Student: Two chains are in play. The target is a DNA alkylation repair enzyme from Bacillales, and this stretch may be one domain of it: MYFAGIIADAKCMTEADFERWIDGAYFYMLSDYVVAVTLAETDIAQEVADKWIASGEELRISAGWSCYCWLLGSRPDVQFEESKIARMLDMVKETIHESPERTKSSMNNFVYTTAVSYVAFHDKAVLTAQAIGPVEMKRDNKKPAILLAADNIQKAVDKNQLGFKRKYVRC
The binder is an 81-residue minibinder, and it starts as: HLEIQKRILLRSAIHFLRYFVEKFMDEVEDVRENSDDPEDVEDVIEDGREEFAEFIKALPRMLRNFEEEEEEEEREREQEQ

Here is the predicted structure of the unmutated complex.
């Protein structure tokens, strides 16, 4: 029993539909885990995510990076342009520490996901994770969260999880 | 058109809630097993409760935005007639 009906519904959505969704997604769980996941089920996912990464608005940018994480975790490597993935890793390396807090989280997760799920980029993603080091994500009235992509990548290596792809975006 | 999208949104939100509960329980157990400081477990639980509360507040607001856009589109069609 599987998500065929759910996936077919999402594939009927247009770019304008996703713009409406992201405009209403004012909390990161909506942007990164509801909107971005649904976008990742479509054939327009990369096109829309690229626009959101370039948009300048924190949760749109975060959703764009998160969408790539969902895609990388479920789609065959041939669906990605290698030069684009390399540039995205370089963008994380150059900008993550000056990025907005939720964008830091999704960019860090992109490095981790690339390292684990896109075998041809494992070495570059590890070098990126090492170069960015601990990423401090400030939180209101709490201790900062410290994101450790290199450590998490090593845990996945230790568990023999490299190259794993889900059959569907959500499971 | 908007009714279909509300259905897809609610389905995706339900999928996330199941995911969140599972990850939250795993995180609490991980901290319980790996921390010497009982405050760390309490902090993880409080963080999860606060994030869950924010999601529960945010989802109806997002649905309300869909309803407001549907009403605006209706007004625009009436003005064109």
């Amino acid at each position: 029993m599987y998500f065929a009906g759910i996936i077919a519904d999402a594939k009927c959505m247009t770019e304008a539909d996703f713009e409406r969704w992201i405009d209403g997604a004012y909390f990161y769980m909506l942007s990164d885990y509801v909107v971005a996941v649904t976008l990742a089920e479509t054939d327009i996912a990369q096109e829309v995510a690229d626009k959101w990464i370039a948009s300048g608005e924190e949760l749109r940018i975060s959703a764009g990076w998160s969408c790539y994480c969902w895609l990388l975790g479920s789609r065959p490597d041939v669906q990605f342009e290698e030069s684009k993935i390399a540039r995205m890793l370089d963008m994380v390396k150059e900008t993550i520490h000056e990025s907005p807090e939720r964008t830091k989280s999704s960019m860090n997760n992109f490095v981790y996901t690339t390292a684990v799920s896109y075998v041809a980029f494992h070495d570059k993603a590890v070098l990126t994770a090492q170069a960015i080091g601990p990423v401090e994500m400030k939180r209101d009235n709490k201790k900062p969260a410290i994101l450790l992509a290199a450590d998490n990548i090593q845990k996945a290596v230790d568990k023999n999880q490299l190259g794993f792809k889900r059959k569907y975006v959500r499971c | 058109h908007l009714e279909i999208q509300k259905r897809i949104l609610l389905r995706s939100a339900i999928h996330f809630l199941r995911y969140f509960v599972e990850k939250f329980m795993d995180e609490v157990e991980d901290v319980r097993e790996n921390s010497d400081d009982p405050e760390d477990v309490e902090d993880v639980i409080e963080d999860g409760r606060e994030e869950f509360a924010e999601f529960i507040k945010a989802l109806p607001r997002m649905l309300r935005n869909f309803e407001e856009e549907e009403e605006e589109e209706e007004r625009e069609r009436e003005q064109e007639q």
What does the site look like?

Tutor: It is mostly helical. The target offers a greasy strip that includes Trp21, Met29, Leu30, Tyr33 and Val34, with charges around it: Asp9, Asp17 and Arg20 on helices, and Arg139, Lys142 and Arg170 on loops. The binder lays two helices across it. In helix 1, Ile8, Leu9 and Phe16 cover greasy residues; in helix 2, Phe55 and Met62 do the same, while acids such as Asp47 pair with the target's basic loops. Both the structures and the verdicts on binding are computed from models, not measured.

Student: Start with helix 1. Assume tryptophan in place of Phe20 is introduced. Is binding to the target predicted to drop?

Tutor: No, it's predicted to stay about level, so the template is unchanged. Phe20 rests against the target's Met29, and Trp20 does the same. Nearby, the binder's Ile8 picks up target Ala10. One large aromatic replaces another, which probably explains the small effect.

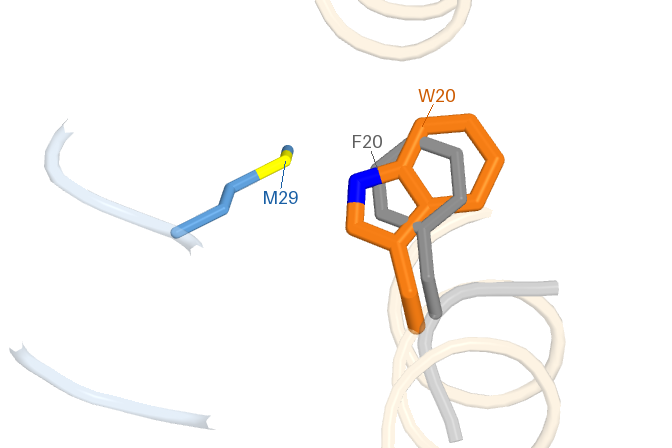
Tryptophan in place of the binder's Phe20, near target Met29; the old side chain is gray, the new one orange and the target blue. Only one of the repeated predictions is pictured each time, with dashes for its possible hydrogen bonds; only those that persist from model to model count as bonds in the text.

Student: Now helix 2. What is the net effect on predicted binding when the template takes aspartate in place of Glu54, leucine in place of Phe55 and glutamate in place of Lys57?

Tutor: A net loss, so the template stays. Phe55 spans target Phe27, Met29, Leu30 and Val34, but Leu55 keeps only Met29. Asp54 still touches Phe27, and residue 57 merely grazes Tyr26 either way. Leucine is smaller and lacks the aromatic ring, a likely part of the loss, though the three mutations came together.

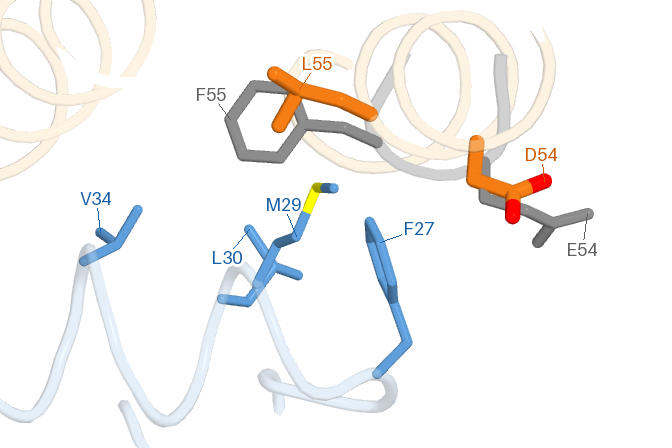
Leucine in place of Phe55 and aspartate in place of Glu54, with target Phe27, Met29, Leu30 and Val34.

Student: Back in helix 1, is arginine in place of Ala13 likely to strengthen binding?

Tutor: No, it probably weakens it, and by a large margin. The template stays. Ala13 only brushes target Val34, and the model cannot place Arg13 reliably, so its contacts can't be read. My inference is that a long, charged side chain suits this tight, greasy spot poorly.

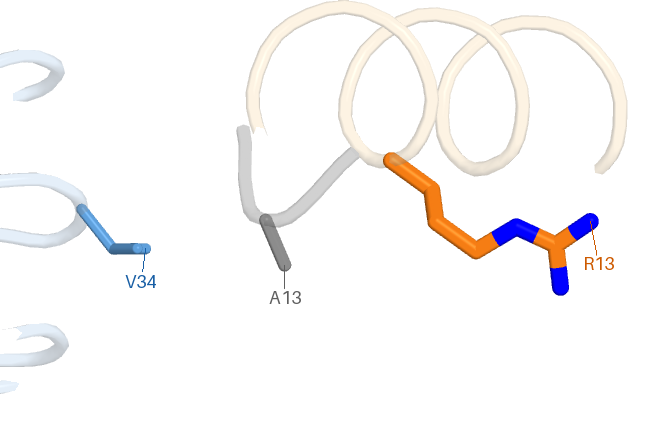
Arginine in place of Ala13, laid onto the earlier design's pose, with target Val34.

Student: Next, one step with three mutations: tryptophan in place of Phe20 again, glutamine in place of Lys23, and aspartate in place of Glu51. Is it true, as my colleague thinks, that this variant binds the target more poorly than the template?

Tutor: No, it is predicted to bind more strongly, and it becomes the new template. Trp20 keeps Met29, Gln23 has no lasting contact, and Asp51 keeps both the hydrogen bond to target Tyr28 and the packing on Tyr28 and Met29. Elsewhere, Phe16 gains target Val34 and Tyr19 gains Cys171, while Ser12 and His15 lose hydrogen bonds to Arg170. Trp20 alone was neutral, so the gain seems to need its companions, but nothing separates them.

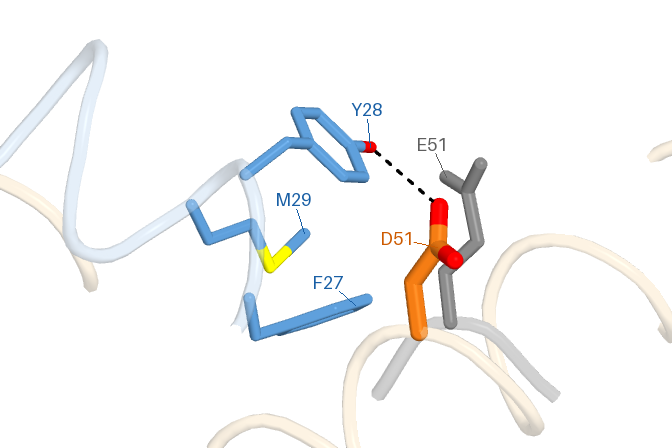
Aspartate in place of Glu51, with target Phe27, Tyr28 and Met29.

Student: Assume valine in place of Ile8, leucine in place of Phe66 and glutamine in place of Glu67 are introduced. Is binding predicted to drop?

Tutor: Yes, predicted to drop, and the template holds. Val8 loses target Ala10 but keeps Asp9, Met13 and Trp21. Leu66, in helix 2, still reaches Arg20 and Trp21, and residue 67 touches nothing lasting. Gln5 also loses its hydrogen bond to Arg20. Two greasy side chains shrink here, which may leave the surface less well filled.

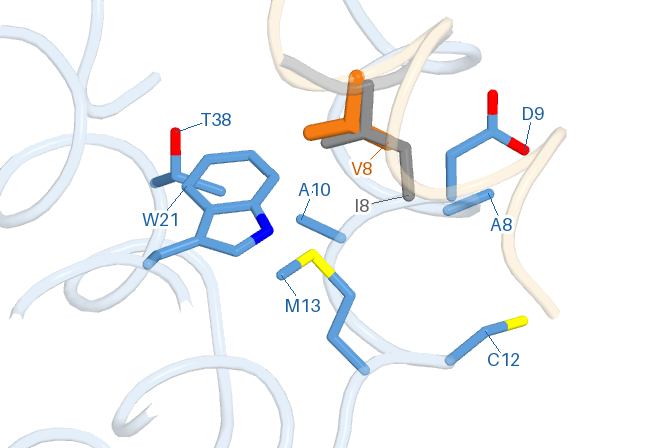
Valine in place of Ile8, with target Ala8, Asp9, Ala10, Cys12, Met13, Trp21 and Thr38.

Student: What is the net effect on predicted binding of histidine in place of Leu9, proline in place of Ala13 and proline in place of Asp51?

Tutor: A large net loss, so the template stays. Before the change, Leu9 covers target Trp21, Ala13 grazes Val34, and Asp51 holds Tyr28 and Met29. Afterwards none of the three new residues is placed with confidence. Proline fits poorly inside a helix, and this step puts one in each, a plausible cause that can't be separated from the histidine.

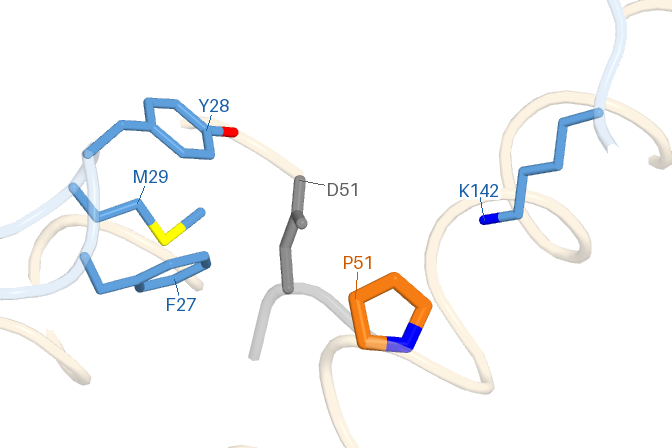
Proline in place of Asp51, laid onto the earlier design's pose, with target Phe27, Tyr28, Met29 and Lys142.

Student: Is this set likely to strengthen binding: leucine in place of Arg11, methionine in place of Asp51, glycine in place of Glu54 and valine in place of Ala58?

Tutor: No, it probably weakens it badly, and the template stays. Leu11 escapes the like charge of target Arg170 and covers Tyr2 and Ile6. Val58 reaches more residues, adding Ala25 and Phe27, but loses its backbone hydrogen bond to Tyr26. Met51 keeps its packing without the hydrogen bond to Tyr28, and Gly54 only skims Phe27. Glycine has no side chain to offer and tends to loosen helices, which may contribute.

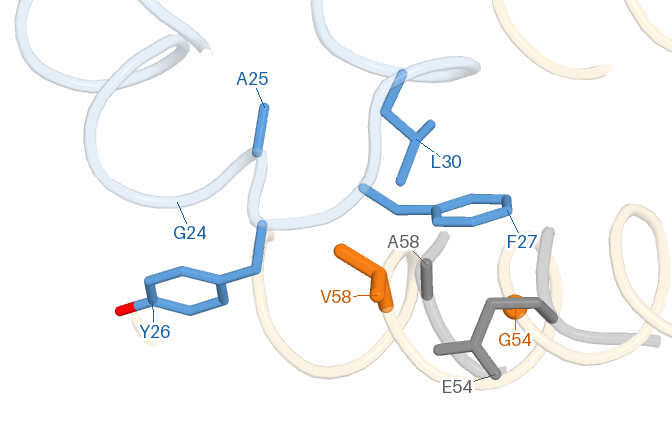
Valine in place of Ala58 and glycine in place of Glu54, with target Gly24, Ala25, Tyr26, Phe27 and Leu30.

Student: Is it true, as my colleague thinks, that the variant with asparagine in place of Arg7, asparagine in place of Asp51 and leucine in place of Phe55 binds more poorly than the template?

Tutor: Yes, your colleague is right as far as the predictions go, and the drop is large. The template stays. Residue 7 has no lasting contact before or after. Asn51 keeps the hydrogen bond to target Tyr28 but not the packing on it, and its negative charge is gone. Leu55 again holds only Met29 of Phe55's four partners. That lost aromatic cover is a likely contributor, not a proven one.

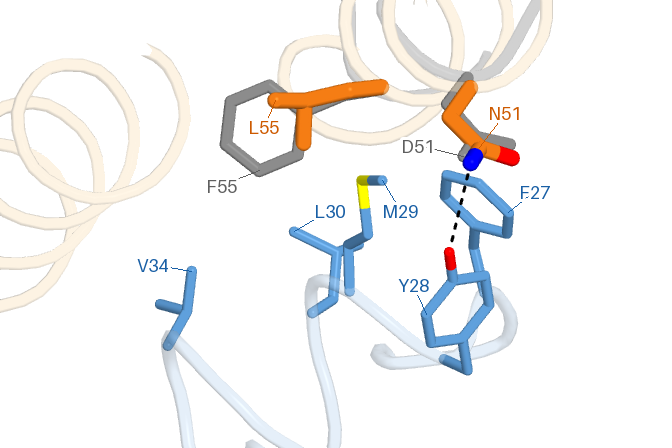
Leucine in place of Phe55 and asparagine in place of Asp51, with target Phe27, Tyr28, Met29, Leu30 and Val34.

Student: Assume lysine in place of Ile8, isoleucine in place of Leu9, leucine in place of Phe16 and tyrosine in place of Phe66. Is binding predicted to drop?

Tutor: Yes, predicted to drop a long way, so the template stays. The whole binder shifts on the target. Lys8, Ile9 and Tyr66 all end without lasting contacts, so Trp21 loses the cover they gave. Leu16 swaps Met29 and Tyr33 for Val37, keeping Val34. A charged lysine is a poor match for the greasy patch Ile8 filled, which may be part of the trouble.

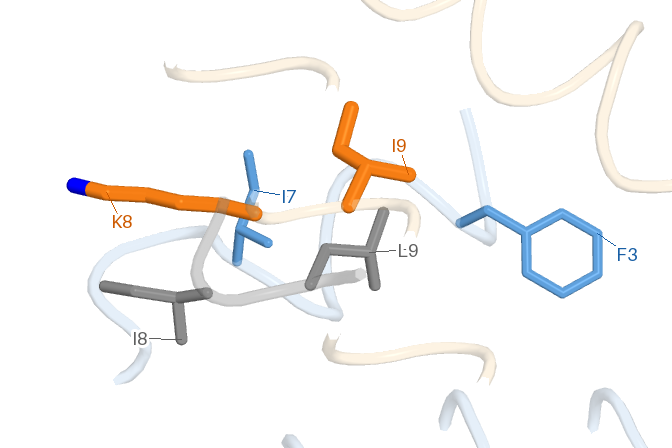
Lysine in place of Ile8 and isoleucine in place of Leu9, with the old binder laid onto the new pose and target Phe3 and Ile7 drawn.

Student: A single mutation now: what is the net effect on predicted binding of glycine in place of Phe16?

Tutor: A net gain, and Gly16 joins the template. Phe16 covers target Met29, Tyr33 and Val34, whereas Gly16 only skims Tyr33. Yet the neighbors gain: Trp20 now hydrogen-bonds to Tyr28 and covers Tyr33, and Gln23 hydrogen-bonds to Tyr33. There are losses too, including the salt bridge from Glu50 to Lys142. Removing the bulk probably makes room for Trp20.

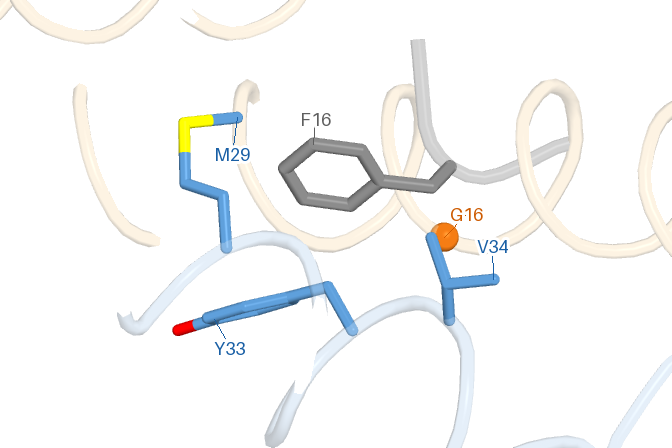
Glycine in place of Phe16, with target Met29, Tyr33 and Val34.

Student: Is valine in place of Ile4, alanine in place of Arg7 and valine in place of Phe52 likely to strengthen binding?

Tutor: No, it's probably neutral, so the template stays. All three residues only graze the target: Ile4 at Ile7 and Cys12, Arg7 at Ala4 and Gly5, Phe52 at Met29. Little contact is at stake, which fits the result, although Glu46 loses a salt bridge to Lys142 and Arg61 a hydrogen bond to Tyr26.

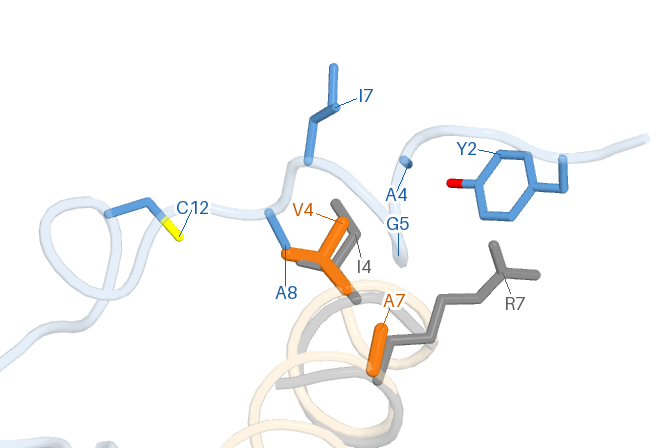
Valine in place of Ile4 and alanine in place of Arg7, with target Tyr2, Ala4, Gly5, Ile7, Ala8 and Cys12.

Student: My colleague thinks the variant with valine in place of Ile8, alanine in place of Glu54, leucine in place of Phe55 and glutamine in place of Arg61 binds more poorly than the template. Is that true?

Tutor: Yes, the predictions agree with your colleague, and the template stays. Val8 keeps most of its cover. Ala54 and Gln61 both give up hydrogen bonds to target Tyr26, and Leu55 once more retains only Met29. Lost polar contacts and lost aromatic cover could both matter; the step can't divide the blame.

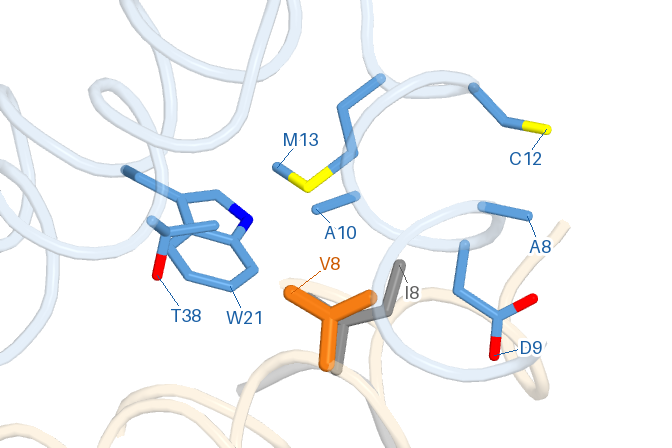
Valine in place of Ile8, with target Ala8, Asp9, Ala10, Cys12, Met13, Trp21 and Thr38.

Student: Assume alanine in place of Ser12, phenylalanine in place of Trp20 and leucine in place of Phe66. Is binding predicted to drop?

Tutor: No, predicted to stay about level, and the template is kept. Ala12 trades a hydrogen bond to target Thr38 for contact with Val34. Phe20 loses the hydrogen bond to Tyr28 but still covers Met29 and Tyr33. Leu66 only grazes Trp21. Glu50 regains its salt bridge to Lys142, so gains may offset losses.

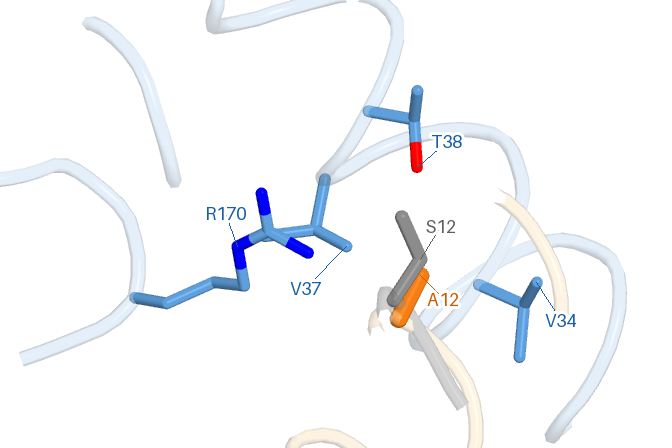
Alanine in place of Ser12, with target Val34, Val37, Thr38 and Arg170.

Student: What is the net effect on predicted binding of glutamine in place of Glu29, near the end of helix 1?

Tutor: No net effect to speak of, and the template stays. Neither side chain has a lasting contact with the target, so little change is unsurprising.

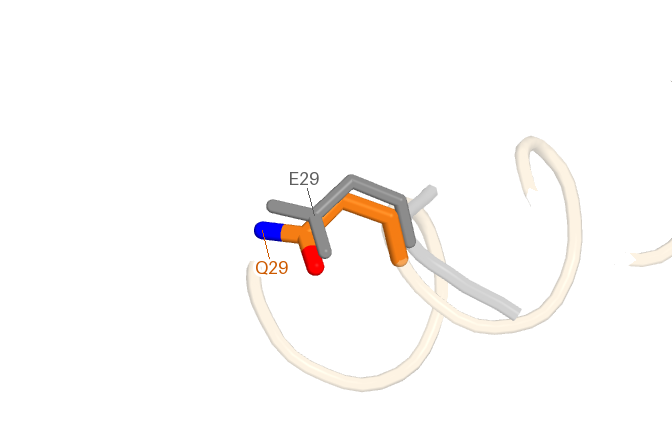
Glutamine in place of Glu29, with no target residue close enough to be drawn.

Student: Is leucine in place of Ile4, isoleucine in place of Arg18 and serine in place of Trp20 likely to strengthen binding?

Tutor: No, it probably weakens it, so the template stays. Leu4 actually gains contact with target Asp9 and Cys12, and residue 18 touches nothing either way. Ser20, however, loses the hydrogen bond to Tyr28 and only grazes Met29 and Tyr33. Serine is small and polar, so it probably can't replace the aromatic cover.

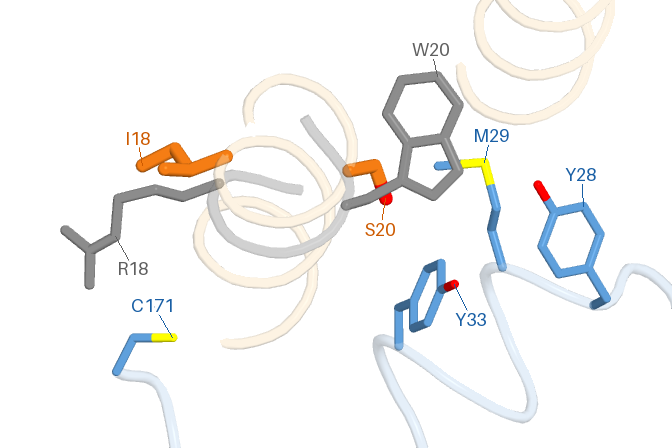
Serine in place of Trp20 and isoleucine in place of Arg18, with target Tyr28, Met29, Tyr33 and Cys171.

Student: Is it true, as my colleague thinks, that phenylalanine in place of Leu9, asparagine in place of Asp40, valine in place of Ala58 and glutamine in place of Met62 together give poorer binding than the template?

Tutor: No, binding is predicted to be comparable, and the template stays. Phe9 keeps target Trp21 and adds Val34. Asn40 exchanges a salt bridge with Lys143 for a hydrogen bond to Arg139, Val58 keeps Tyr26 and Leu30, and Gln62 lets go of Leu30. Phe9's extra cover may offset losses elsewhere.

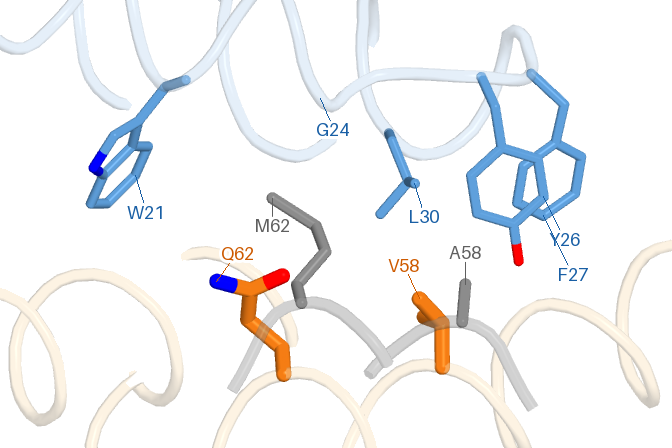
Valine in place of Ala58 and glutamine in place of Met62, with target Trp21, Gly24, Tyr26, Phe27 and Leu30.

Student: Assume aspartate in place of Gly16, alone. Is binding predicted to drop?

Tutor: Yes, and by a large margin, so Gly16 stays. The contacts alone don't explain it: Asp16 touches target Tyr33 and Val37 and even forms a salt bridge with Arg170. Against that, His15 lets go of Arg170 and Glu46 loses its salt bridge to Lys142. Perhaps a charge set against greasy residues costs more than the new pairing returns.

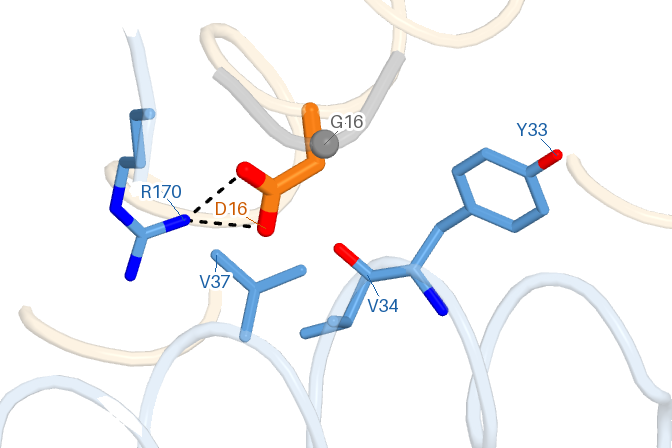
Aspartate in place of Gly16, with target Tyr33, Val34, Val37 and Arg170.

Student: What is the net effect on predicted binding of phenylalanine in place of Leu9, phenylalanine in place of His15, glutamate in place of Met25 and glutamate in place of Asp26?

Tutor: A net gain, and all four mutations enter the template. Phe9 covers target Trp21 and Val34. His15 sits against Arg170 and Cys171, while Phe15 keeps Arg170 and reaches Val37 and Trp70. Residues 25 and 26 have no lasting contact. The added aromatic surface is a reasonable explanation, but the step doesn't show which mutation matters.

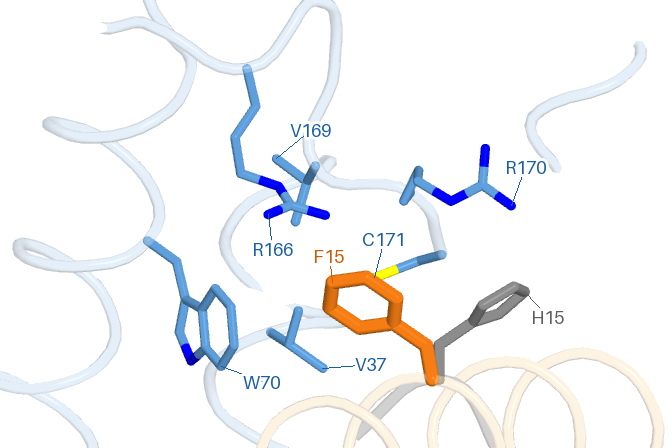
Phenylalanine in place of His15, with target Val37, Trp70, Arg166, Val169, Arg170 and Cys171.

Student: So which design ends up best overall?

Tutor: This last one, predicted to bind far better than the starting design. Its sequence is: HLEIQKRIFLRSAIFGLRYWVEQFEEEVEDVRENSDDPEDVEDVIEDGREDFAEFIKALPRMLRNFEEEEEEEEREREQEQ

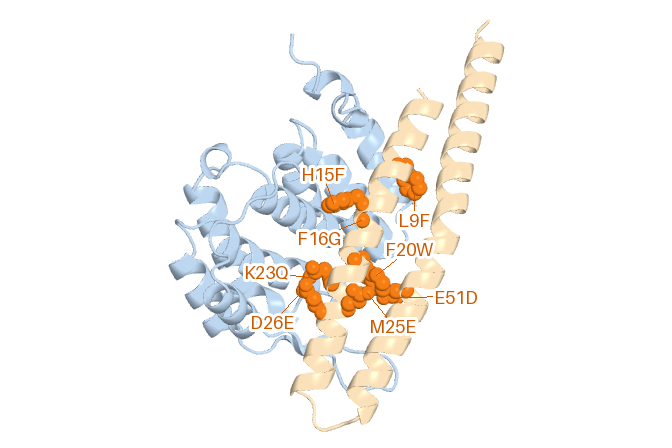
The whole final complex, with the target pale blue, the binder pale orange, and the side chains that differ from the start shown as orange spheres.

Student: What does this target want from a binder?

Tutor: The predictions favor greasy, well-fitted cover along helix 1. Position 8 looks best as isoleucine: valine appears only in weaker sets and lysine in a much weaker one. Position 9 accepts leucine or phenylalanine, whereas histidine and isoleucine came in sets that fell far. Position 15 seems to suit phenylalanine, and position 20 wants a large aromatic, not serine.

Small residues matter as well. Glycine at 16 is favored over phenylalanine, and aspartate there is strongly disfavored; both were tested alone. Alanine at 13 should stay small, since arginine alone is predicted to be very costly.

On helix 2, keep phenylalanine at 55, because every set with leucine there lost ground. Keep an acid at 51, where proline, methionine and asparagine all came in sets that fared far worse, and glutamate at 54, whose replacements also appeared only in losing sets. Acids at 46 and 47 face the target's basic loop, though neither was varied. Positions 58 and 62 look more forgiving.

Above all, avoid charges against the greasy strip and prolines within the helices, and don't judge a mutation by counting contacts: Gly16 gave some up and was favored, while Asp16 gained some and was not.